Biochemist: The SLH domain-containing protein from a Chloroflexota bacterium presents a mixed surface: an exposed strand, and helices that set greasy side chains among charged ones. How does an 82-residue minibinder satisfy both kinds of chemistry?

The target: MVNGTDITHYSPAGTSTRAQFAKVVVLGFGESLYTPPGGQDFTDVPPSYWAYVYIETGYHNGILSGFDAAGCTAHGATYPCYLPNLAITRGQLTKLVVNAGGYPPYTPTGGIQDFTDVPNTYVFYVSIETAYHAGIINGYPDRTFRPNNNIRRDEMAQIVYEGIIHRP

The starting binder: MKREFDVNFLRKGNDFLVILIDEKTQEVFLFLFKREGKKVYVIMEAGEFKSEEDREELRDVAFEVLKRLAKELYGLEVEVVR

Co-folded model of the target and the binder:
Amino acid sequence: MVNGTDITHYSPAGTSTRAQFAKVVVLGFGESLYTPPGGQDFTDVPPSYWAYVYIETGYHNGILSGFDAAGCTAHGATYPCYLPNLAITRGQLTKLVVNAGGYPPYTPTGGIQDFTDVPNTYVFYVSIETAYHAGIINGYPDRTFRPNNNIRRDEMAQIVYEGIIHRP
Amino acid sequence: MKREFDVNFLRKGNDFLVILIDEKTQEVFLFLFKREGKKVYVIMEAGEFKSEEDREELRDVAFEVLKRLAKELYGLEVEVVR
């Protein structure tokens, strides 16, 4: 029986934060939750933060990482930082899904690139090529992936679904 | 108290993914459904369920989202199987 007055908002063009995606991926891929005995790994993710357990779980399991010192400074944060309230990009989400799903890393022979905007020097090159090889992503018809775009909620649902379904 | 959820929804063939994110608490719940004919079955549940009662209540919310959005977006009438 559905309780009373619950309200559901469908906004497929909306964005979501890095913290929300940490929860979605940790829960969706069935990661066992972990709380570090020594406390907090990111200056901006204290134990009282609503996604603390999920961010620490993802970090402990090698699924997610914070920004480098320059990235933290550029956002007015103190290293080591996670920046949990930033909107997540397509590249960042792809890395999370590939790591959480346990996909073996794949790079094309000779460092070739399947997407015109993802060269072999790009920080998420391996994650994106791995996801493409595994069938999780296909990119856009113009052969771009657009890894720096903020992910839409409908795109997130698709990458998460494909990541779960194609797991090795 | 009434709960408000942001919804992420996907249809892929006969599969449906519903993700509920509580707007106030940021609690996350995921439901993967499979359609066989008119009937829809839950094939995966994950989330921050506090009890079996809470799980059942959130499953019912996800079923209502699925019925509404399947009809509104794809013209599909579905029967949920509990």
């Amino acid at each position: 029986m559905v309780n009373g007055t619950d309200i559901t908002h469908y906004s497929p063009a909306g964005t979501s934060t890095r913290a929300q995606f940490a929860k979605v991926v940790v829960l969706g891929f069935g990661e066992s939750l972990y709380t570090p005995p020594g406390g907090q790994d990111f200056t901006d993710v204290p134990p009282s933060y609503w996604a603390y357990v999920y961010i620490e779980t993802g970090y402990h399991n090698g699924i997610l990482s914070g920004f480098d010192a320059a990235g933290c400074t550029a956002h007015g944060a103190t290293y080591p930082c996670y920046l949990p309230n930033l909107a997540i990009t397509r590249g960042q989400l792809t890395k999370l899904v590939v790591n959480a799903g346990g996909y073996p890393p794949y790079t094309p022979t000779g460092g070739i690139q399947d997407f015109t905007d993802v060269p072999n020097t790009y920080v998420f090159y391996v994650s994106i090529e791995t996801a493409y090889h595994a069938g999780i992503i296909n990119g856009y018809p113009d052969r771009t992936f657009r890894p720096n775009n903020n992910i839409r909620r409908d795109e997130m649902a698709q990458i998460v679904y494909e990541g779960i379904i194609h797991r090795p | 108290m009434k709960r408000e959820f942001d919804v992420n929804f996907l249809r892929k063939g006969n599969d449906f993914l519903v993700i509920l994110i509580d707007e106030k608490t940021q609690e996350v719940f995921l439901f993967l459904f499979k359609r066989e004919g008119k009937k829809v079955y839950v094939i995966m549940e994950a989330g921050e369920f506090k009890s079996e009662e809470d799980r059942e209540e959130l499953r019912d919310v996800a079923f209502e989202v699925l019925k509404r959005l399947a009809k509104e977006l794809y013209g599909l009438e579905v029967e949920v199987v509990r």

Structural biologist: It pairs its first strand with the target's and lays its sheet across the helices. All the structures and binding effects here come from computation, not experiment.

Biochemist: Take E48R. The binder's loop residue Glu48 forms a salt bridge with target Lys23, hydrogen-bonds to Tyr54 and touches Leu27. Is the mutant a predicted upgrade or downgrade?

Structural biologist: A large downgrade. No reliable binding arrangement emerges, probably because arginine puts a positive charge beside the target's lysine. The starting design remains the running best.

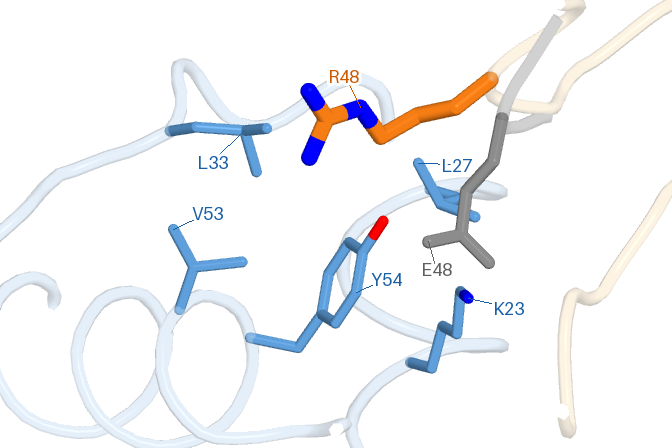
E48R near target Lys23, Leu27 and Tyr54, with the old side chain gray, the new one orange and target residues blue. The close-ups each come from a single predicted structure, whose polar contacts are dashed; the description keeps to bonds found in a majority of the models.

Biochemist: Would L10H disrupt binding? Leu10, on the binder's first strand, lies against target Ala157, Gln158 and Tyr161.

Structural biologist: No, it enhances predicted binding. Histidine keeps those neighbors, and binder Leu17 gains contact with target Val160, though binder Lys2 loses contacts. A flat ring may suit the surface beside the tyrosine. This mutant becomes the running best.

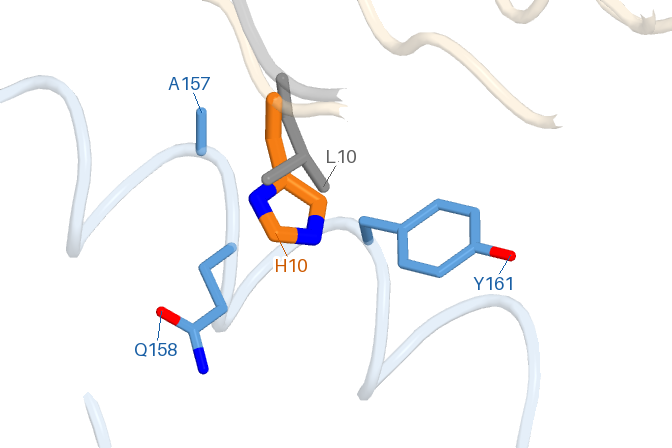
L10H with target Ala157, Gln158 and Tyr161.

Biochemist: Explain what L69I does. Leu69, in the binder's helix, rests on target Tyr10.

Structural biologist: It leaves predicted binding about unchanged. Isoleucine still meets the tyrosine, although binder Leu73 loses that contact. Either hydrocarbon shape seems adequate, and we keep leucine.

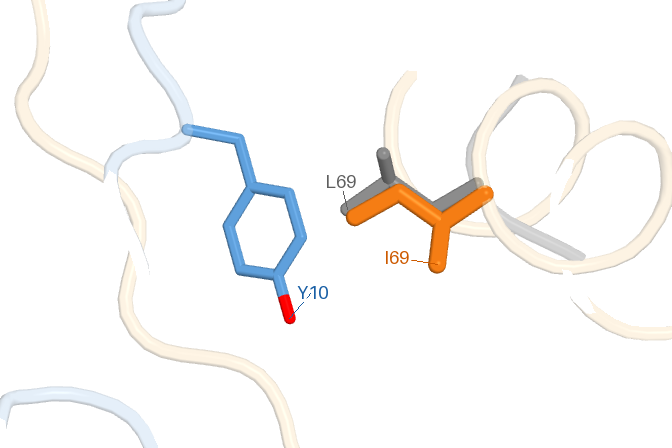
L69I beside target Tyr10.

Biochemist: On the binder's third strand, Leu30 touches target Leu27 and Gly28. Is L30F an upgrade or a downgrade?

Structural biologist: A severe downgrade in the model. The ring adds target Val24 to those contacts, but binder Ile19 loses Val24, and binder Asn8 and Glu48 lose packing against target Arg153 and Lys23, respectively. I infer that the bulk unsettles the surrounding fit.

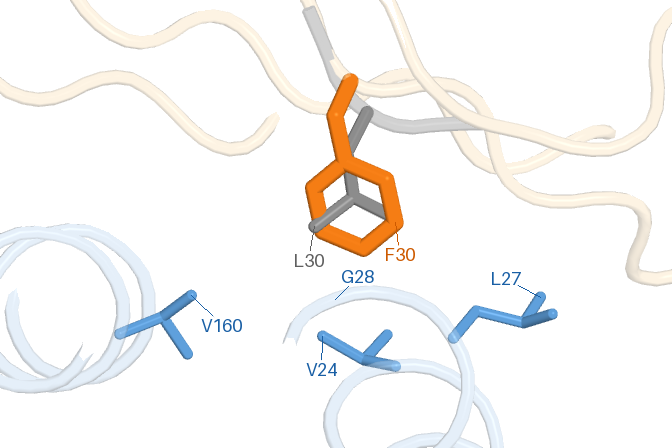
L30F among target Val24, Leu27 and Gly28.

Biochemist: Would F9L disrupt binding? Phe9, on the binder's first strand, leans on target Tyr10.

Structural biologist: No, predicted binding looks undisturbed. Leucine only grazes target Tyr10 and Ala157, so the ring seems dispensable. With no clear gain, Phe9 stays.

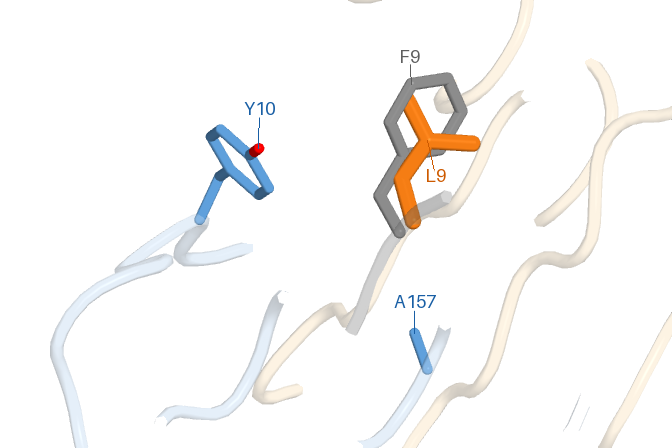
F9L near target Tyr10 and Ala157.

Biochemist: What does V28L do? The binder's third strand sets Val28 against target Lys23, Val24 and Leu27.

Structural biologist: It impairs predicted binding. Leucine has the same partners, but binder Ile19 loses target Val24. Compact, beta-branched valine suits a strand, and the longer side chain may crowd this patch.

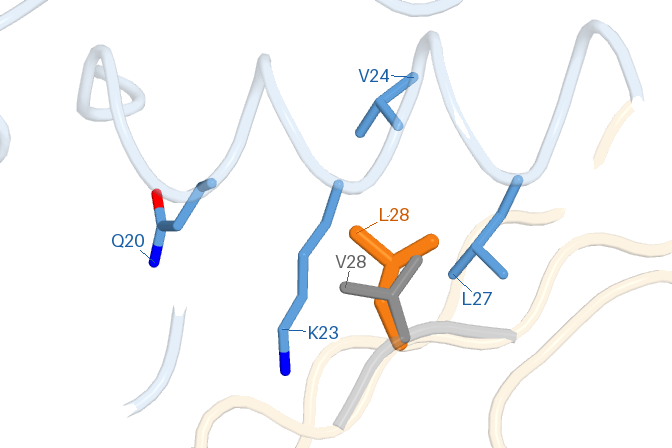
V28L facing target Lys23, Val24 and Leu27.

Biochemist: Met44, on the binder's fourth strand, contacts target Ile164. Upgrade or downgrade for M44L?

Structural biologist: Neither; the prediction is a sideways move. Leucine hardly reaches the isoleucine, suggesting that this contact contributes little. The running best stands.

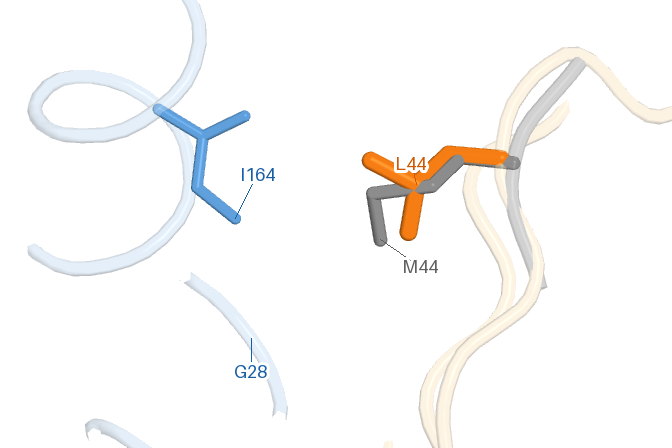
M44L near target Gly28 and Ile164.

Biochemist: In the running best, Arg3 on the binder's first strand just brushes target Ile7. Would R3K disrupt binding?

Structural biologist: No, modelled binding holds steady, and we keep arginine. Lysine's backbone hydrogen-bonds to target Asp6 and Ile7, as arginine's does in the starting design. Main-chain bonds presumably care little which of these side chains is attached.

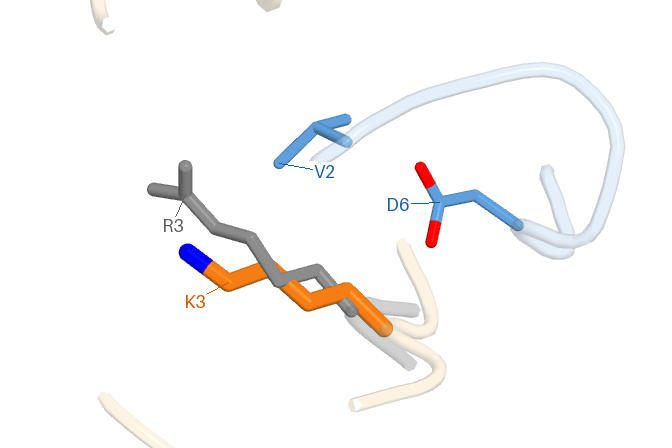
R3K near target Val2 and Asp6.

Biochemist: Return to binder Leu30, against target Leu27 and Gly28, and explain what L30V does.

Structural biologist: Predicted binding is essentially the same, so leucine stays. Valine makes only glancing contact with target Val24 and Gly28. Set beside the phenylalanine mutant, this suggests that the position tolerates shrinking much better than growing.

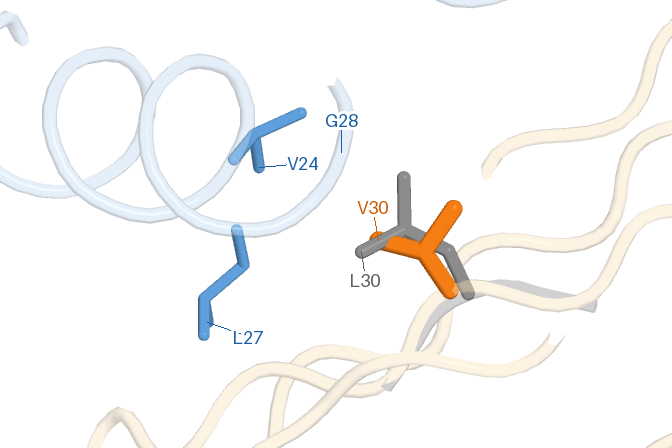
L30V with target Val24, Leu27 and Gly28.

Biochemist: And L69N, replacing the binder's helix leucine that rests on target Tyr10: upgrade or downgrade?

Structural biologist: A predicted downgrade. Asparagine finds no stable partner on the target, and binder Leu73 loses Tyr10, while binder Lys2 gains a salt bridge to target Asp6. The isoleucine mutant also loses that Leu73 contact without penalty, so the likelier cause is losing the hydrophobic side chain at position 69 itself.

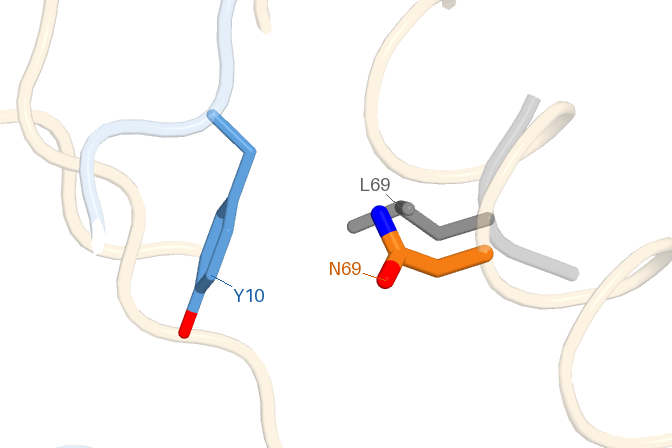
L69N beside target Tyr10.

Biochemist: Leu73, one turn along the binder's helix, also touches target Tyr10. Would L73V disrupt binding?

Structural biologist: No, it computes about the same. Valine scarcely meets the ring, which fits this being a secondary contact. The running best is unchanged.

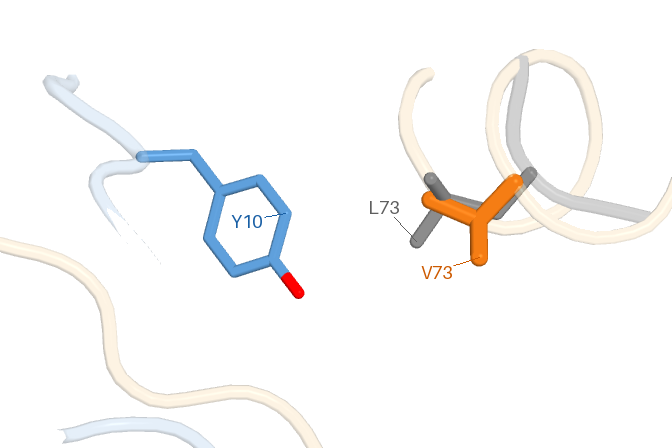
L73V beside target Tyr10.

Biochemist: Explain what I19F does. Ile19, on the binder's second strand, sits against target Val24 and Met156.

Structural biologist: It sharply impairs predicted binding. Phenylalanine touches target Val24, Ala157 and Val160, and binder Glu27 gains a salt bridge to target Lys23. But binder Leu17 loses Val160, binder Val28 loses target Leu27, and binder Gln26 loses its backbone hydrogen bond to Lys23. The ring probably wedges the sheet out of position.

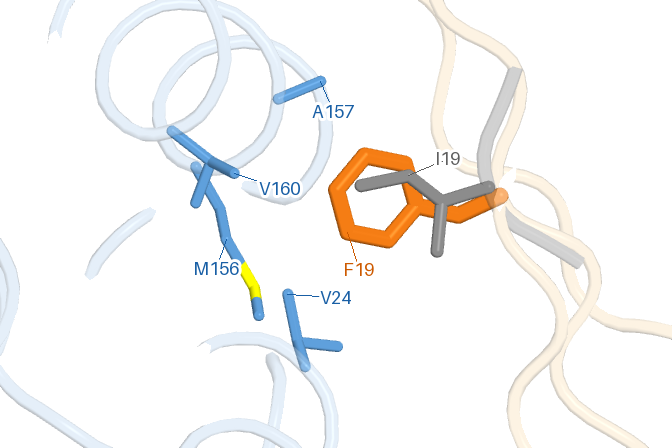
I19F among target Val24, Met156, Ala157 and Val160.

Biochemist: On that same strand, Leu17 covers target Val160 and Tyr161. Is L17R an upgrade or a downgrade?

Structural biologist: A steep predicted downgrade. The model cannot place this mutant with confidence, so its contacts are unknown. Burying a charge against a hydrophobic patch is the likely cost.

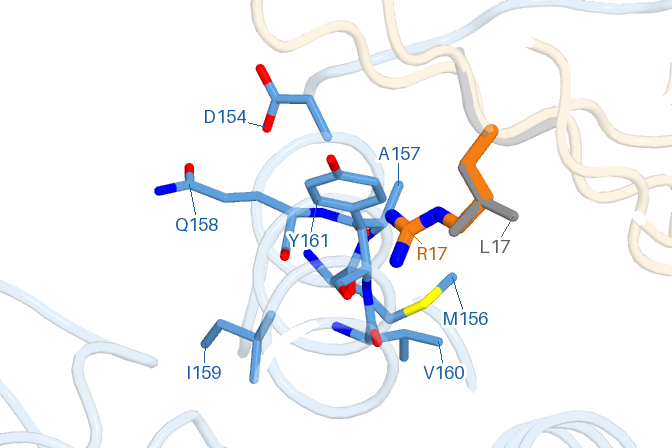
L17R laid onto the running best's pose, near target Ala157, Val160 and Tyr161.

Biochemist: Would K2R disrupt binding? Lys2, in the binder's opening loop, touches target Asn3.

Structural biologist: No, predicted binding barely moves, and lysine stays. Arginine lies against target Ile7 instead. This position changes partners from mutant to mutant, so it is probably a weak anchor.

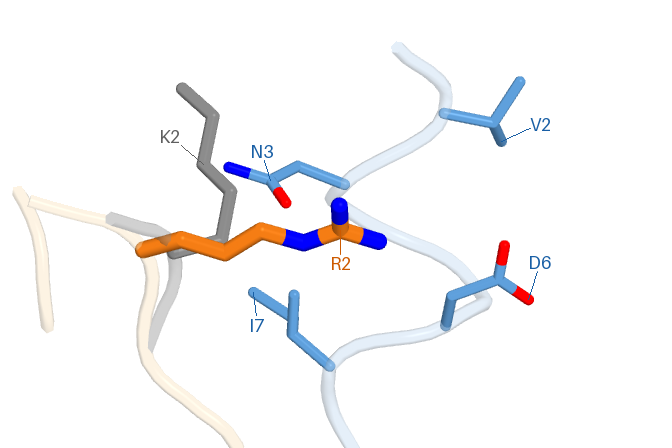
K2R near target Asn3, Asp6 and Ile7.

Biochemist: What does H10F do? The binder's His10 meets target Ala157, Gln158 and Tyr161.

Structural biologist: It leaves computed binding about level, so histidine carries forward. Phenylalanine touches the same residues. Since either ring serves, the advantage over leucine may come from shape more than from histidine's polarity.

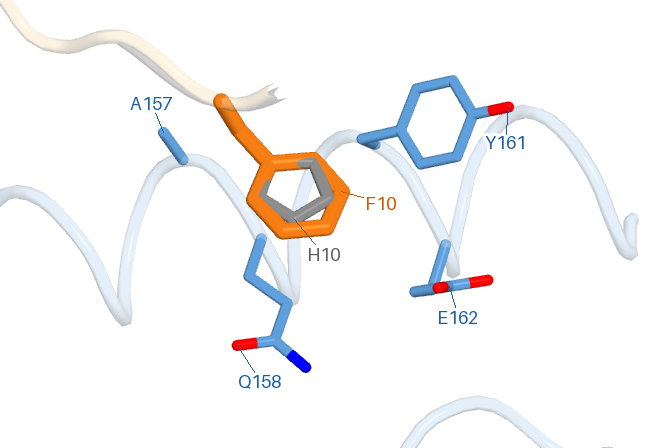
H10F with target Ala157, Gln158 and Tyr161.

Biochemist: Asn8, on the binder's first strand, lies against target Arg153 and Met156. Is N8F an upgrade or a downgrade?

Structural biologist: A predicted upgrade, and the new running best. Phenylalanine keeps both partners and reaches target Ser16 and Phe21, although binder Ile19 loses Met156. The ring plausibly fills a largely nonpolar hollow that the small amide leaves open.

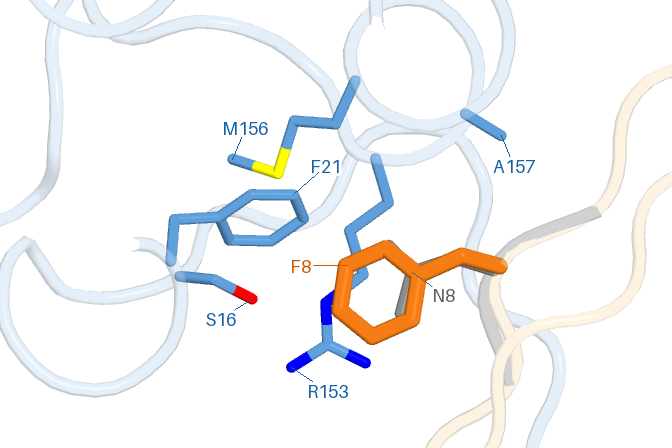
N8F among target Ser16, Phe21, Arg153 and Met156.

Biochemist: Which design comes out best overall?

Structural biologist: The one carrying L10H and N8F. Its interface is confidently modelled, and its predicted binding is far better than the starting design's.

Its sequence: MKREFDVFFHRKGNDFLVILIDEKTQEVFLFLFKREGKKVYVIMEAGEFKSEEDREELRDVAFEVLKRLAKELYGLEVEVVR

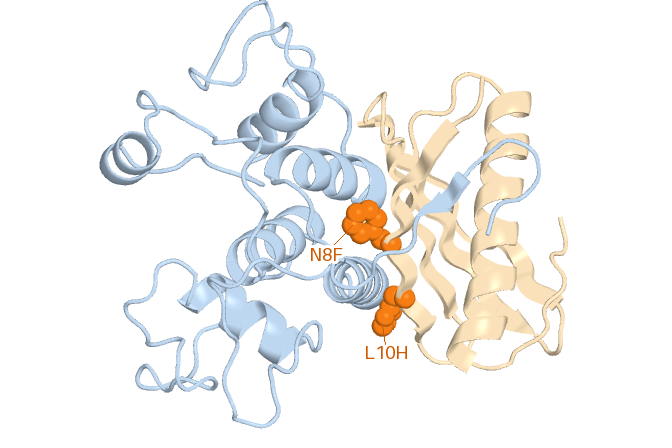
The final complex, with the target pale blue, the binder pale orange and the side chains changed by L10H and N8F as orange spheres.

Biochemist: So what does this target want from a binder?

Structural biologist: The predictions favor a binder strand paired with target Ile7 and His9, carrying phenylalanine at position 8 toward target Phe21 and Met156, and histidine or phenylalanine at 10 beside target Tyr161. They favor modest aliphatic side chains at binder positions 17, 19, 28 and 30, a hydrophobic residue at 69 against target Tyr10, and glutamate at 48 facing target Lys23. Binder positions 2, 3, 9, 44 and 73 tolerate the conservative substitutions tried. The changes to avoid, by these predictions, are positive charge at 17 or 48, extra bulk at 19, 28 or 30, and a small polar residue at 69.